# Mutating a nanobody against Collinsella phosphocarrier protein HPr

Target, HPr: MLEFSHVLLGPEGLHARPVTCICSEAHLWKSSITVTLGGLSVNATDLMGLMGLMAKCGDELIVTVNGPDEEACCEAMRSVFDF

Starting nanobody, numbered sequentially: QVQLVESGGGLVQAGDSLRLSCAASGRTFSIEAMGWFRQALGKEREFVAVISWKDGTTYYTDSVKGRFTISRDNAKNTVYLQMNSLKPEDTAVYYCARFDLIPTRRAGRYYLYLYWGQGTQVTVSS

The two are predicted to dock like this:
């Protein structure tokens, strides 16, 4: 299990393009990928769940990666969170 | 080829209603969700509403809750936005968005792809 955090810096927060990038990348891996905001956790492959977080600028997201390819997956997921 | 055609925009007065439509074509079996975004002059495109194609779950941005309703017609591959109690602040170009879940070359792996319409202008005068 690997984990990292990301603070949203963009004024639009977690909008359509970031959500699409996260979801697309998550679908490429065997590992389970969870995005958590406060007490709410969603699978990163769940478009509606990611949209439903309603994450805003300044919110801290916790990304948790667990699975057979978790090391490569976690590195790839870190690269996606550049917003 | 995926195409999205918005319609229903126009000039109205505050308090009026409008209904936007967006018809999707192309590979409609891959639609994961459809939604509406808007862009006011000098601002970035912002989320308005989204609806899941499978189960009809919806989310709305706070400023439109209670006034706007997103709905879908899966048989026509069309998404609608009913906009009631319009305000000058709702003035924007409204864009239809389509999120597709597309299989990769590797079995059991997918990516999400985002398509945009050309937009329809909604202008609300005070």
């Amino acid at each position: 299990m690997l984990e990292f955090s990301h603070v949203l810096l963009g004024p639009e927060g977690l909008h359509a393009r970031p959500v699409t990038c996260i979801c697309s990348e998550a679908h490429l891996w065997k590992s389970s990928i969870t995005v958590t905001l406060g007490g709410l956790s969603v699978n990163a492959t769940d478009l509606m769940g990611l949209m439903g977080l309603m994450a805003k600028c300044g919110d801290e997201l916790i990304v948790t990666v667990n699975g057979p390819d978790e090391e490569a997956c976690c590195e790839a997921m870190r690269s996606v969170f550049d917003f | 080829q995926v195409q999205l055609v918005e319609s229903g925009g126009g000039l109205v007065q505050a308090g009026d209603s409008l209904r936007l439509s967006c018809a999707a074509s192309g590979r409609t079996f891959s639609i994961e969700a459809m939604g509406w975004f808007r862009q006011a002059l000098g601002k970035e495109r912002e989320f308005v509403a989204v609806i899941s194609w499978k189960d009809g779950t919806t989310y709305y941005t706070d400023s439109v809750k209670g006034r706007f309703t997103i709905s879908r017609d899966n048989a026509k591959n069309t998404v609608y936005l009913q906009m009631n109690s319009l305000k000058p602040e709702d003035t924007a170009v409204y864009y239809c968005a389509r999120f597709d879940l597309i299989p990769t070359r590797r079995a059991g792996r997918y990516y999400l792809y985002l398509y945009w319409g050309q937009g329809t202008q909604v202008t609300v005068s005070s």

Every complex described here is a computed structure, and every binding outcome is a prediction rather than a measurement.

## F99N/T104V/L112F

In the nanobody's CDR3, F99 rests on target A16 and L47, while T104 makes no lasting contact. Binder L112 lies against target T20, C23 and L47, its backbone hydrogen-bonded to S24.

The mutant is a far poorer predicted binder than the start and cannot be placed reliably. A polar residue at 99 or extra bulk at 112 could be responsible.

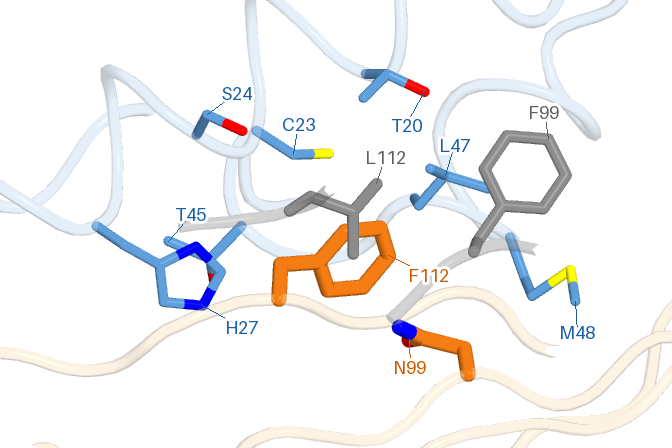
L112F and F99N near target T20, C23, S24 and L47, with old side chains gray, new ones orange and target residues blue. Here and below, any dashes link polar atoms that lie close in one sampled model; the text goes by what most predictions agree on, which may be fewer bonds.

## F99K/Y111I

Lysine replaces the ring contacting target A16 and L47, and isoleucine replaces a tyrosine that grazes target S24.

This pair is computed to be strongly unfavorable, with no dependable pose. Burying a charge among nonpolar groups is a plausible cost.

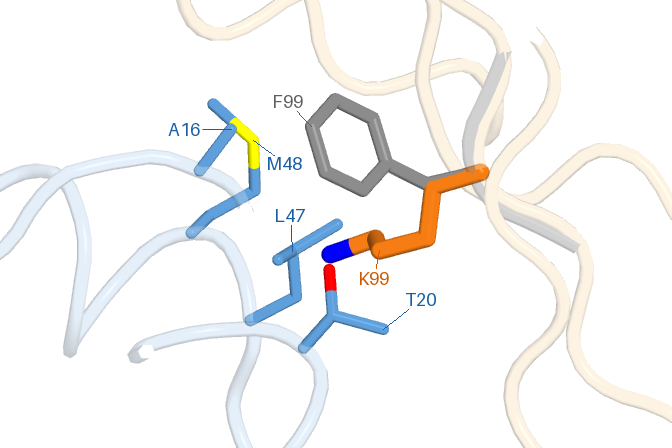
F99K, overlaid on the earlier pose, near target A16, T20, L47 and M48.

## L114F

Binder L114, late in CDR3, sits against target A16.

With phenylalanine there, the nanobody is less likely to bind, by the model. Its placement is uncertain, but the rigid ring may fit this spot less well than leucine.

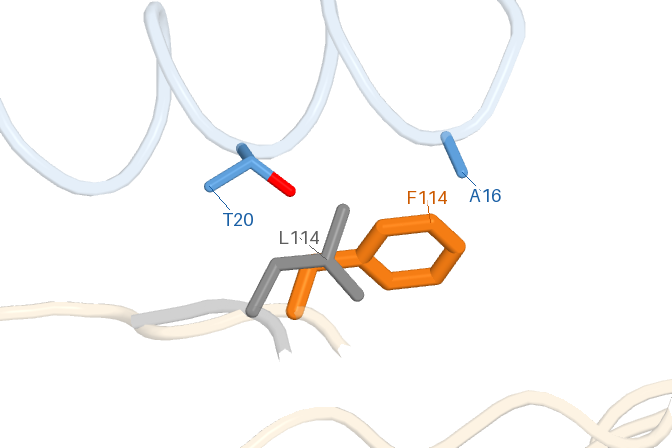
L114F beside target A16 and T20.

## V50N/F99R/Y111Q

V50 in CDR2 contacts target M48. It changes along with binder F99, over target A16 and L47, and binder Y111, at the edge of target S24.

Predicted binding is much poorer, and no clear pose emerges. Polar groups at 50 and 99 would probably shed water without finding replacement partners.

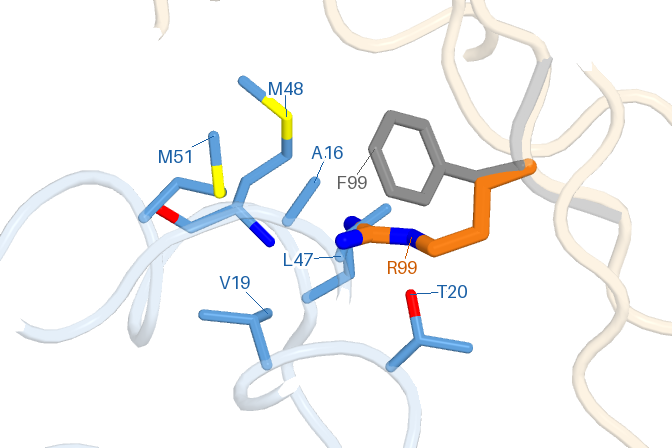
F99R, overlaid on the earlier pose, near target A16, T20, L47 and M51.

## T57I/Y111L/L114A

Binder T57 leans on target M48, binder Y111 skims target S24, and binder L114 covers target A16.

The combination is computed to be highly unfavorable. No trustworthy pose results; alanine may leave target A16 uncovered, though the other mutations could contribute.

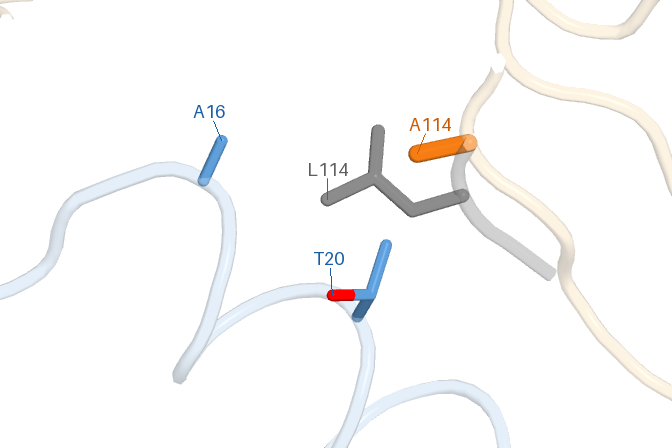
L114A beside target A16 and T20.

## Y59S/R109Y

Y59 in CDR2 lies across target M48 and G52. Binder R109 presses against target L28 and hydrogen-bonds to its backbone.

By the model, this mutant is far less likely to bind. Its contacts are unresolved, but serine lacks tyrosine's broad face, and tyrosine may not reproduce arginine's hydrogen bond.

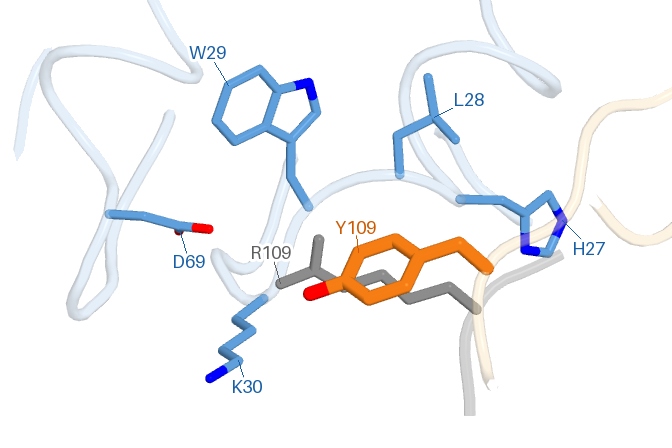
R109Y near target H27, L28, W29 and K30.

## Y110T/L114W

Binder Y110 contacts target H27, and binder L114 contacts target A16.

The result is a much poorer predicted binder without a settled pose. Together with L114F, it suggests that aromatic bulk suits position 114 badly, although Y110T is not tested separately.

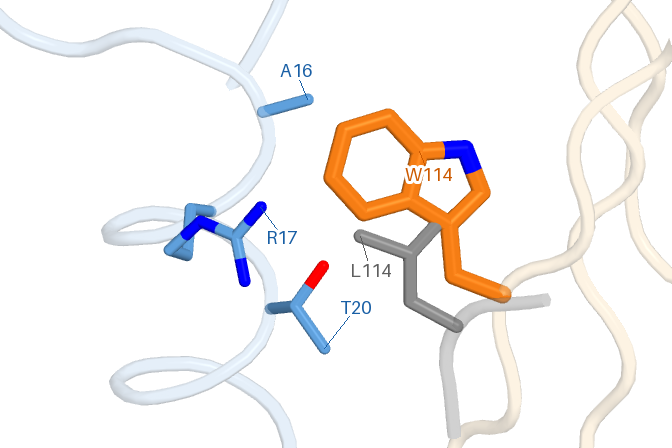
L114W near target A16, R17 and T20.

## Y59S/R109F/Y110N

These mutations replace the tyrosine on target M48 and G52, the arginine on target L28 and the tyrosine on target H27.

They are computed to be unfavorable, so the start remains the running best. Lost packing is a possible cause, but there is no reliable pose to examine.

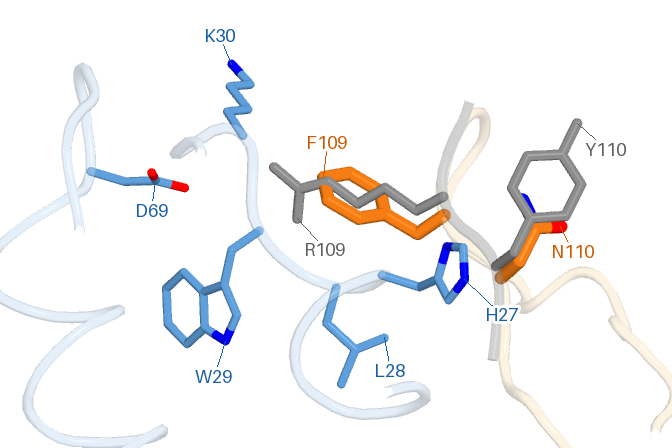
R109F and Y110N near target H27, L28, W29 and K30.

## F99W/Y110K

The phenylalanine on target A16 and L47 becomes tryptophan, and the tyrosine on target H27 becomes lysine.

This mutant is a better predicted binder and becomes the running best. Binder W99 keeps the old contacts and adds packing and a hydrogen bond with target T20, while binder K110 only brushes target S24, H27 and L28. The indole, a larger nonpolar surface with an NH donor, plausibly helps, though neither mutation is isolated.

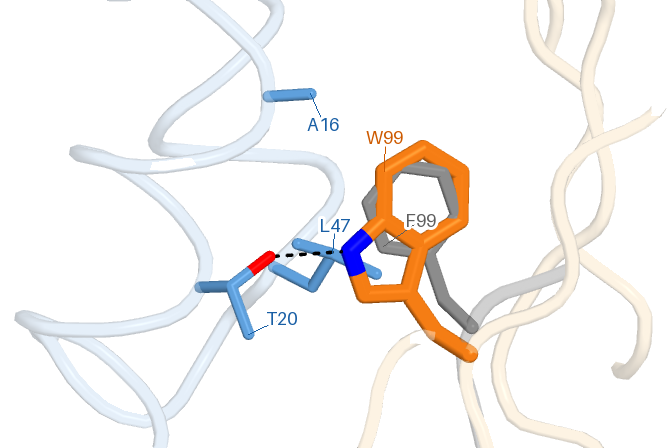
F99W among target A16, T20 and L47.

## E32Q/I51Y/Y59D

E32 in CDR1 rests on target L47. Binder I51 grazes target M48, and binder Y59 covers target M48 and G52.

The model makes binding far less likely. Binder Q32 has no stable contact, Y51 still only grazes the target, D59 scarcely reaches its old partners, and W99 loses target A16. A short, charged aspartate seems ill suited to covering methionine, though the causes are entangled.

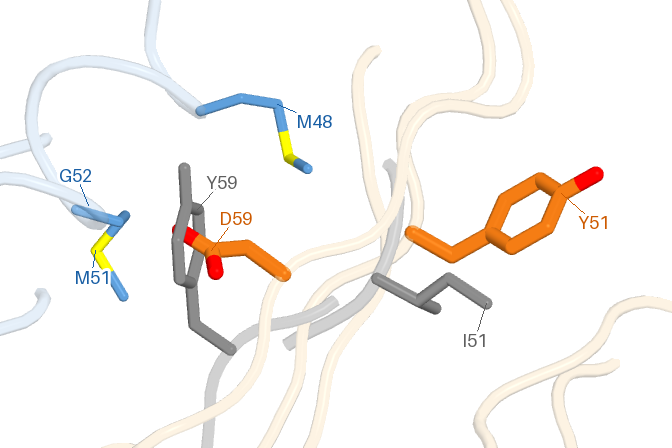
Y59D and I51Y near target M48, M51 and G52.

## L112V

In the running best, L112 contacts target T20, C23, S24 and L47, with a backbone hydrogen bond to S24.

Shortening it is computed to be favorable, and the mutation is carried forward. Valine gives up target L47 but keeps the rest, including the hydrogen bond. The contacts alone do not explain the gain; perhaps a compact side chain sits more easily against the helix.

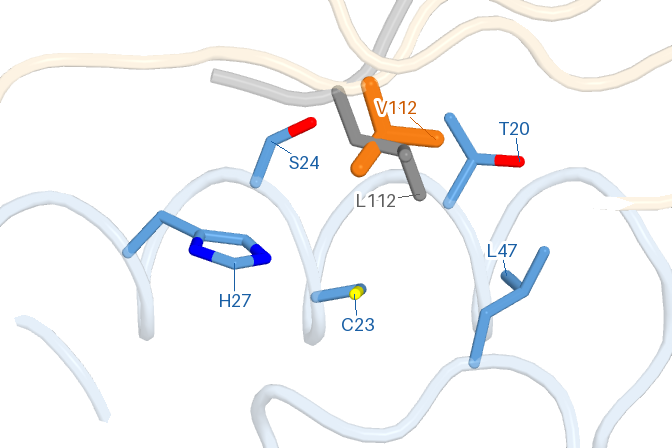
L112V near target T20, C23, S24 and L47.

## V50W/Y59R

Both original CDR2 residues touch target M48, and the tyrosine also covers target G52.

This is a far poorer predicted binder. Binder W50 reaches target M48 and M51, but binder R59 retains only a glancing contact with target G52. The added packing apparently cannot offset the lost tyrosine, or is itself too bulky.

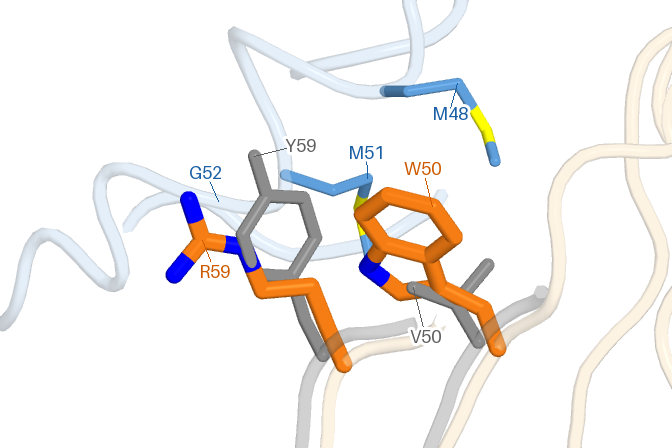
V50W and Y59R near target M48, M51 and G52.

## E32M/Y111P

Binder E32 sits against target L47, while binder Y111 hardly reaches target S24.

The mutant is more likely to bind, by the model, and both mutations are kept. Binder P111 nestles against target S24, H27 and L28. Binder M32 only skims target C23, H27 and L47, and binder V112 loses target T20. Proline may brace the loop against the helix, and removing a charge beside target L47 may also help.

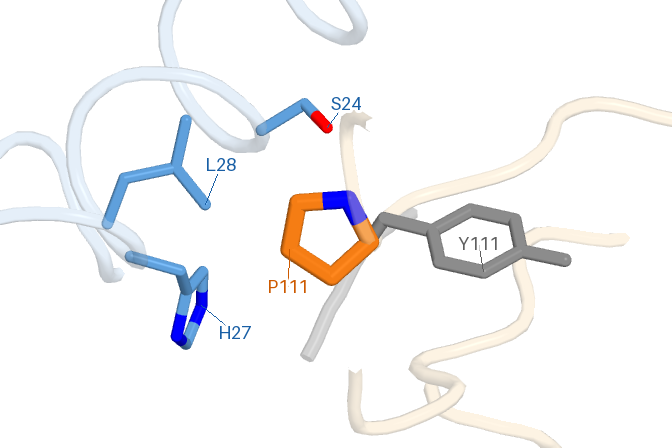
Y111P beside target S24, H27 and L28.

## M32Q/R105P/Y113E

Binder M32 lightly touches target C23, H27 and L47; binder R105 and Y113 have no persistent target contact.

Computed to be favorable, this set gives the next running best. Binder Q32 just grazes target L47, binder E113 grazes target T20, and P105 still has no steady partner. These marginal contacts leave the improvement unexplained.

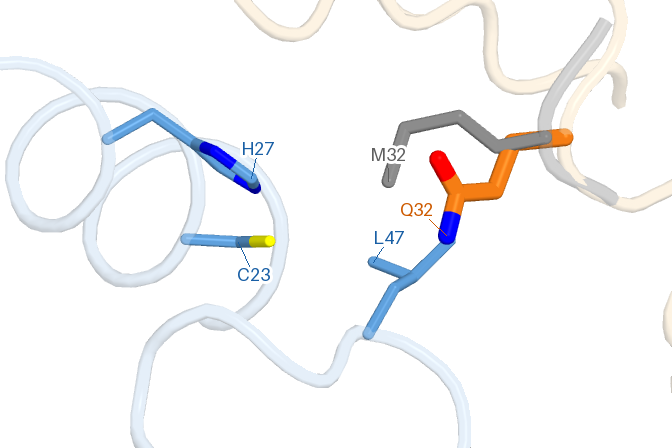
M32Q near target C23, H27 and L47.

## T57S/W99F/V112L

Binder T57 contacts target M48, and binder V112 contacts target C23 and S24. Binder W99 now spans target A16, T20, L47 and M51, hydrogen-bonding to T20.

Predicted binding is much poorer. Binder S57 loosens from target M48, and F99 keeps only target A16 and L47, although L112 regains target T20. Undoing mutations from earlier gains probably accounts for much of the drop.

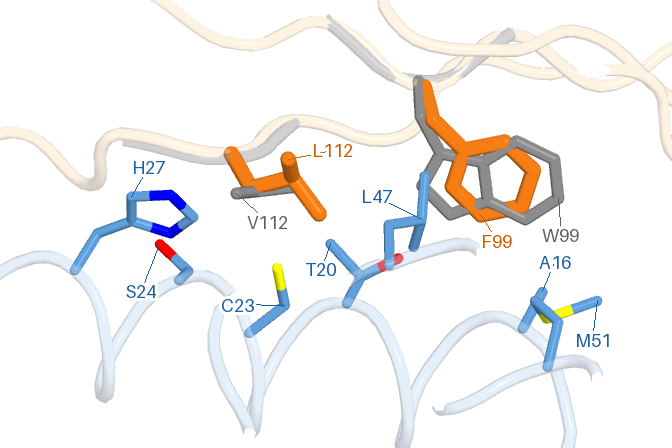
V112L and W99F near target A16, T20, C23, S24 and L47.

## Y59N

Only the tyrosine lying over target M48 and G52 changes.

The mutation is computed to be strongly unfavorable. Binder N59 hydrogen-bonds to the backbone of target M48, but the ring's packing disappears and binder W99 loses target M51. This isolated change suggests that broad coverage matters more here than an added hydrogen bond.

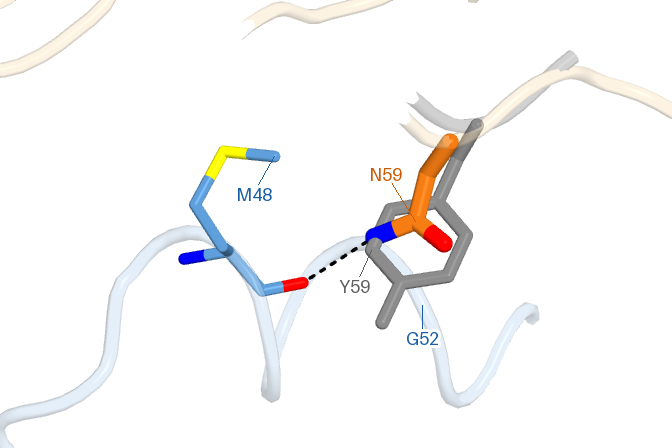
Y59N beside target M48 and G52.

## W99M/V112L

Methionine replaces the tryptophan spanning target A16, T20, L47 and M51, and leucine replaces the valine on target C23 and S24.

Binding is far less likely, by the model, which finds no convincing pose. Methionine lacks the indole's flat face and donor, so hydrophobicity alone may be insufficient; V112L probably adds to the cost.

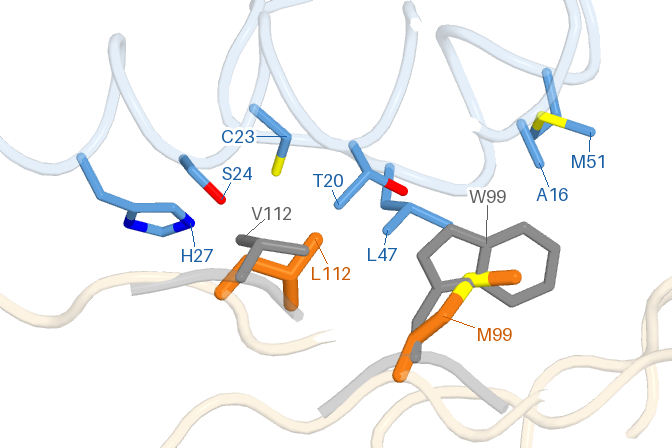
V112L and W99M near target A16, T20, C23, S24 and L47.

## A33H/Y59R

A33 in CDR1 brushes target L47 and M48, while binder Y59 covers target M48 and G52.

The mutant is a much poorer predicted binder. The pose shifts, neither new residue holds a contact, and binder F47, S52 and W99 lose target M54, M48 and M51, respectively. Bulk at 33 or charge at 59 may dislodge the nanobody from these methionines.

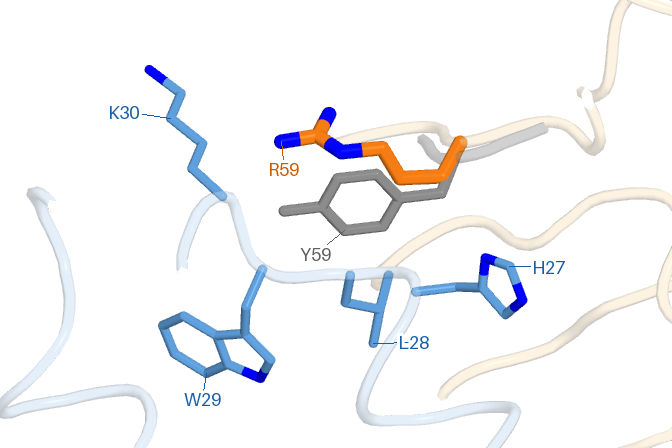
Y59R, with the old binder overlaid on the new pose, shown with target H27, L28, W29 and K30.

## Y59I/W99L/K110I

Aliphatic residues replace the tyrosine on target M48 and G52, the tryptophan on target A16, T20, L47 and M51, and a lysine grazing target S24.

The set is computed to be very unfavorable and yields no secure placement. Branched side chains probably cannot substitute for the two aromatic faces.

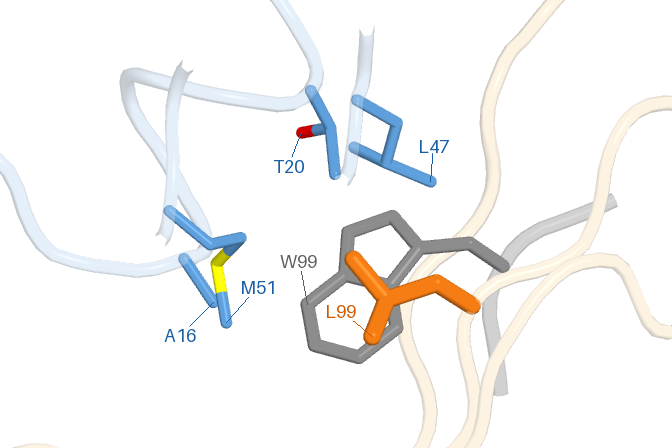
W99L among target A16, T20, L47 and M51.

## The final design and what HPr wants

The overall best carries E32Q/F99W/R105P/Y110K/Y111P/L112V/Y113E. It is a far better predicted binder than the start, with a confidently modeled interface.

Final sequence: QVQLVESGGGLVQAGDSLRLSCAASGRTFSIQAMGWFRQALGKEREFVAVISWKDGTTYYTDSVKGRFTISRDNAKNTVYLQMNSLKPEDTAVYYCARWDLIPTPRAGRKPVELYWGQGTQVTVSS

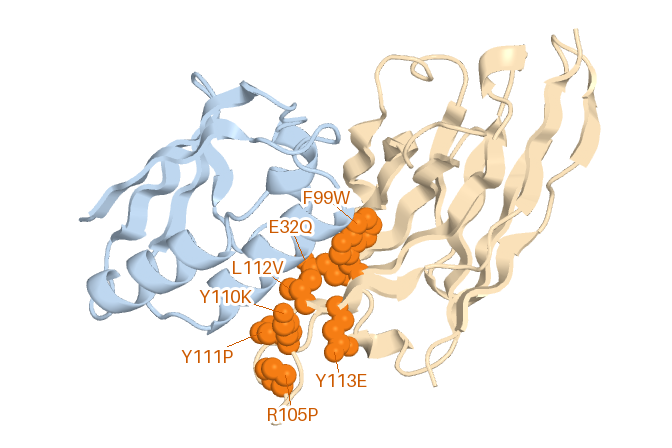
The final complex, with the target pale blue, the binder pale orange and side chains that differ from the start as orange spheres.

The predictions favor a largely nonpolar interface built around two binder aromatics. Tryptophan at 99 bridges target A16, T20, L47 and M51 and hydrogen-bonds to T20. Tyrosine at 59 covers target M48 and G52, with binder V50, S52 and T57 also surrounding that methionine.

Along target C23, S24, H27 and L28, the favored design uses compact valine at 112, with its backbone hydrogen bond, and proline at 111, supported by binder L101. Leucine at 114 covers target A16 and T20. The framework contributes too, although it is untested: binder F37 and W116 meet target A16, and binder F47 meets target M51 and M54.

The predictions argue against replacing binder Y59 or enlarging positions 112 and 114. Every mutant with a nonaromatic residue at 99 is also a much poorer predicted binder, though always alongside other mutations. New charges appear tolerated at the margins, at binder 110 and 113, and are best kept away from the nonpolar center.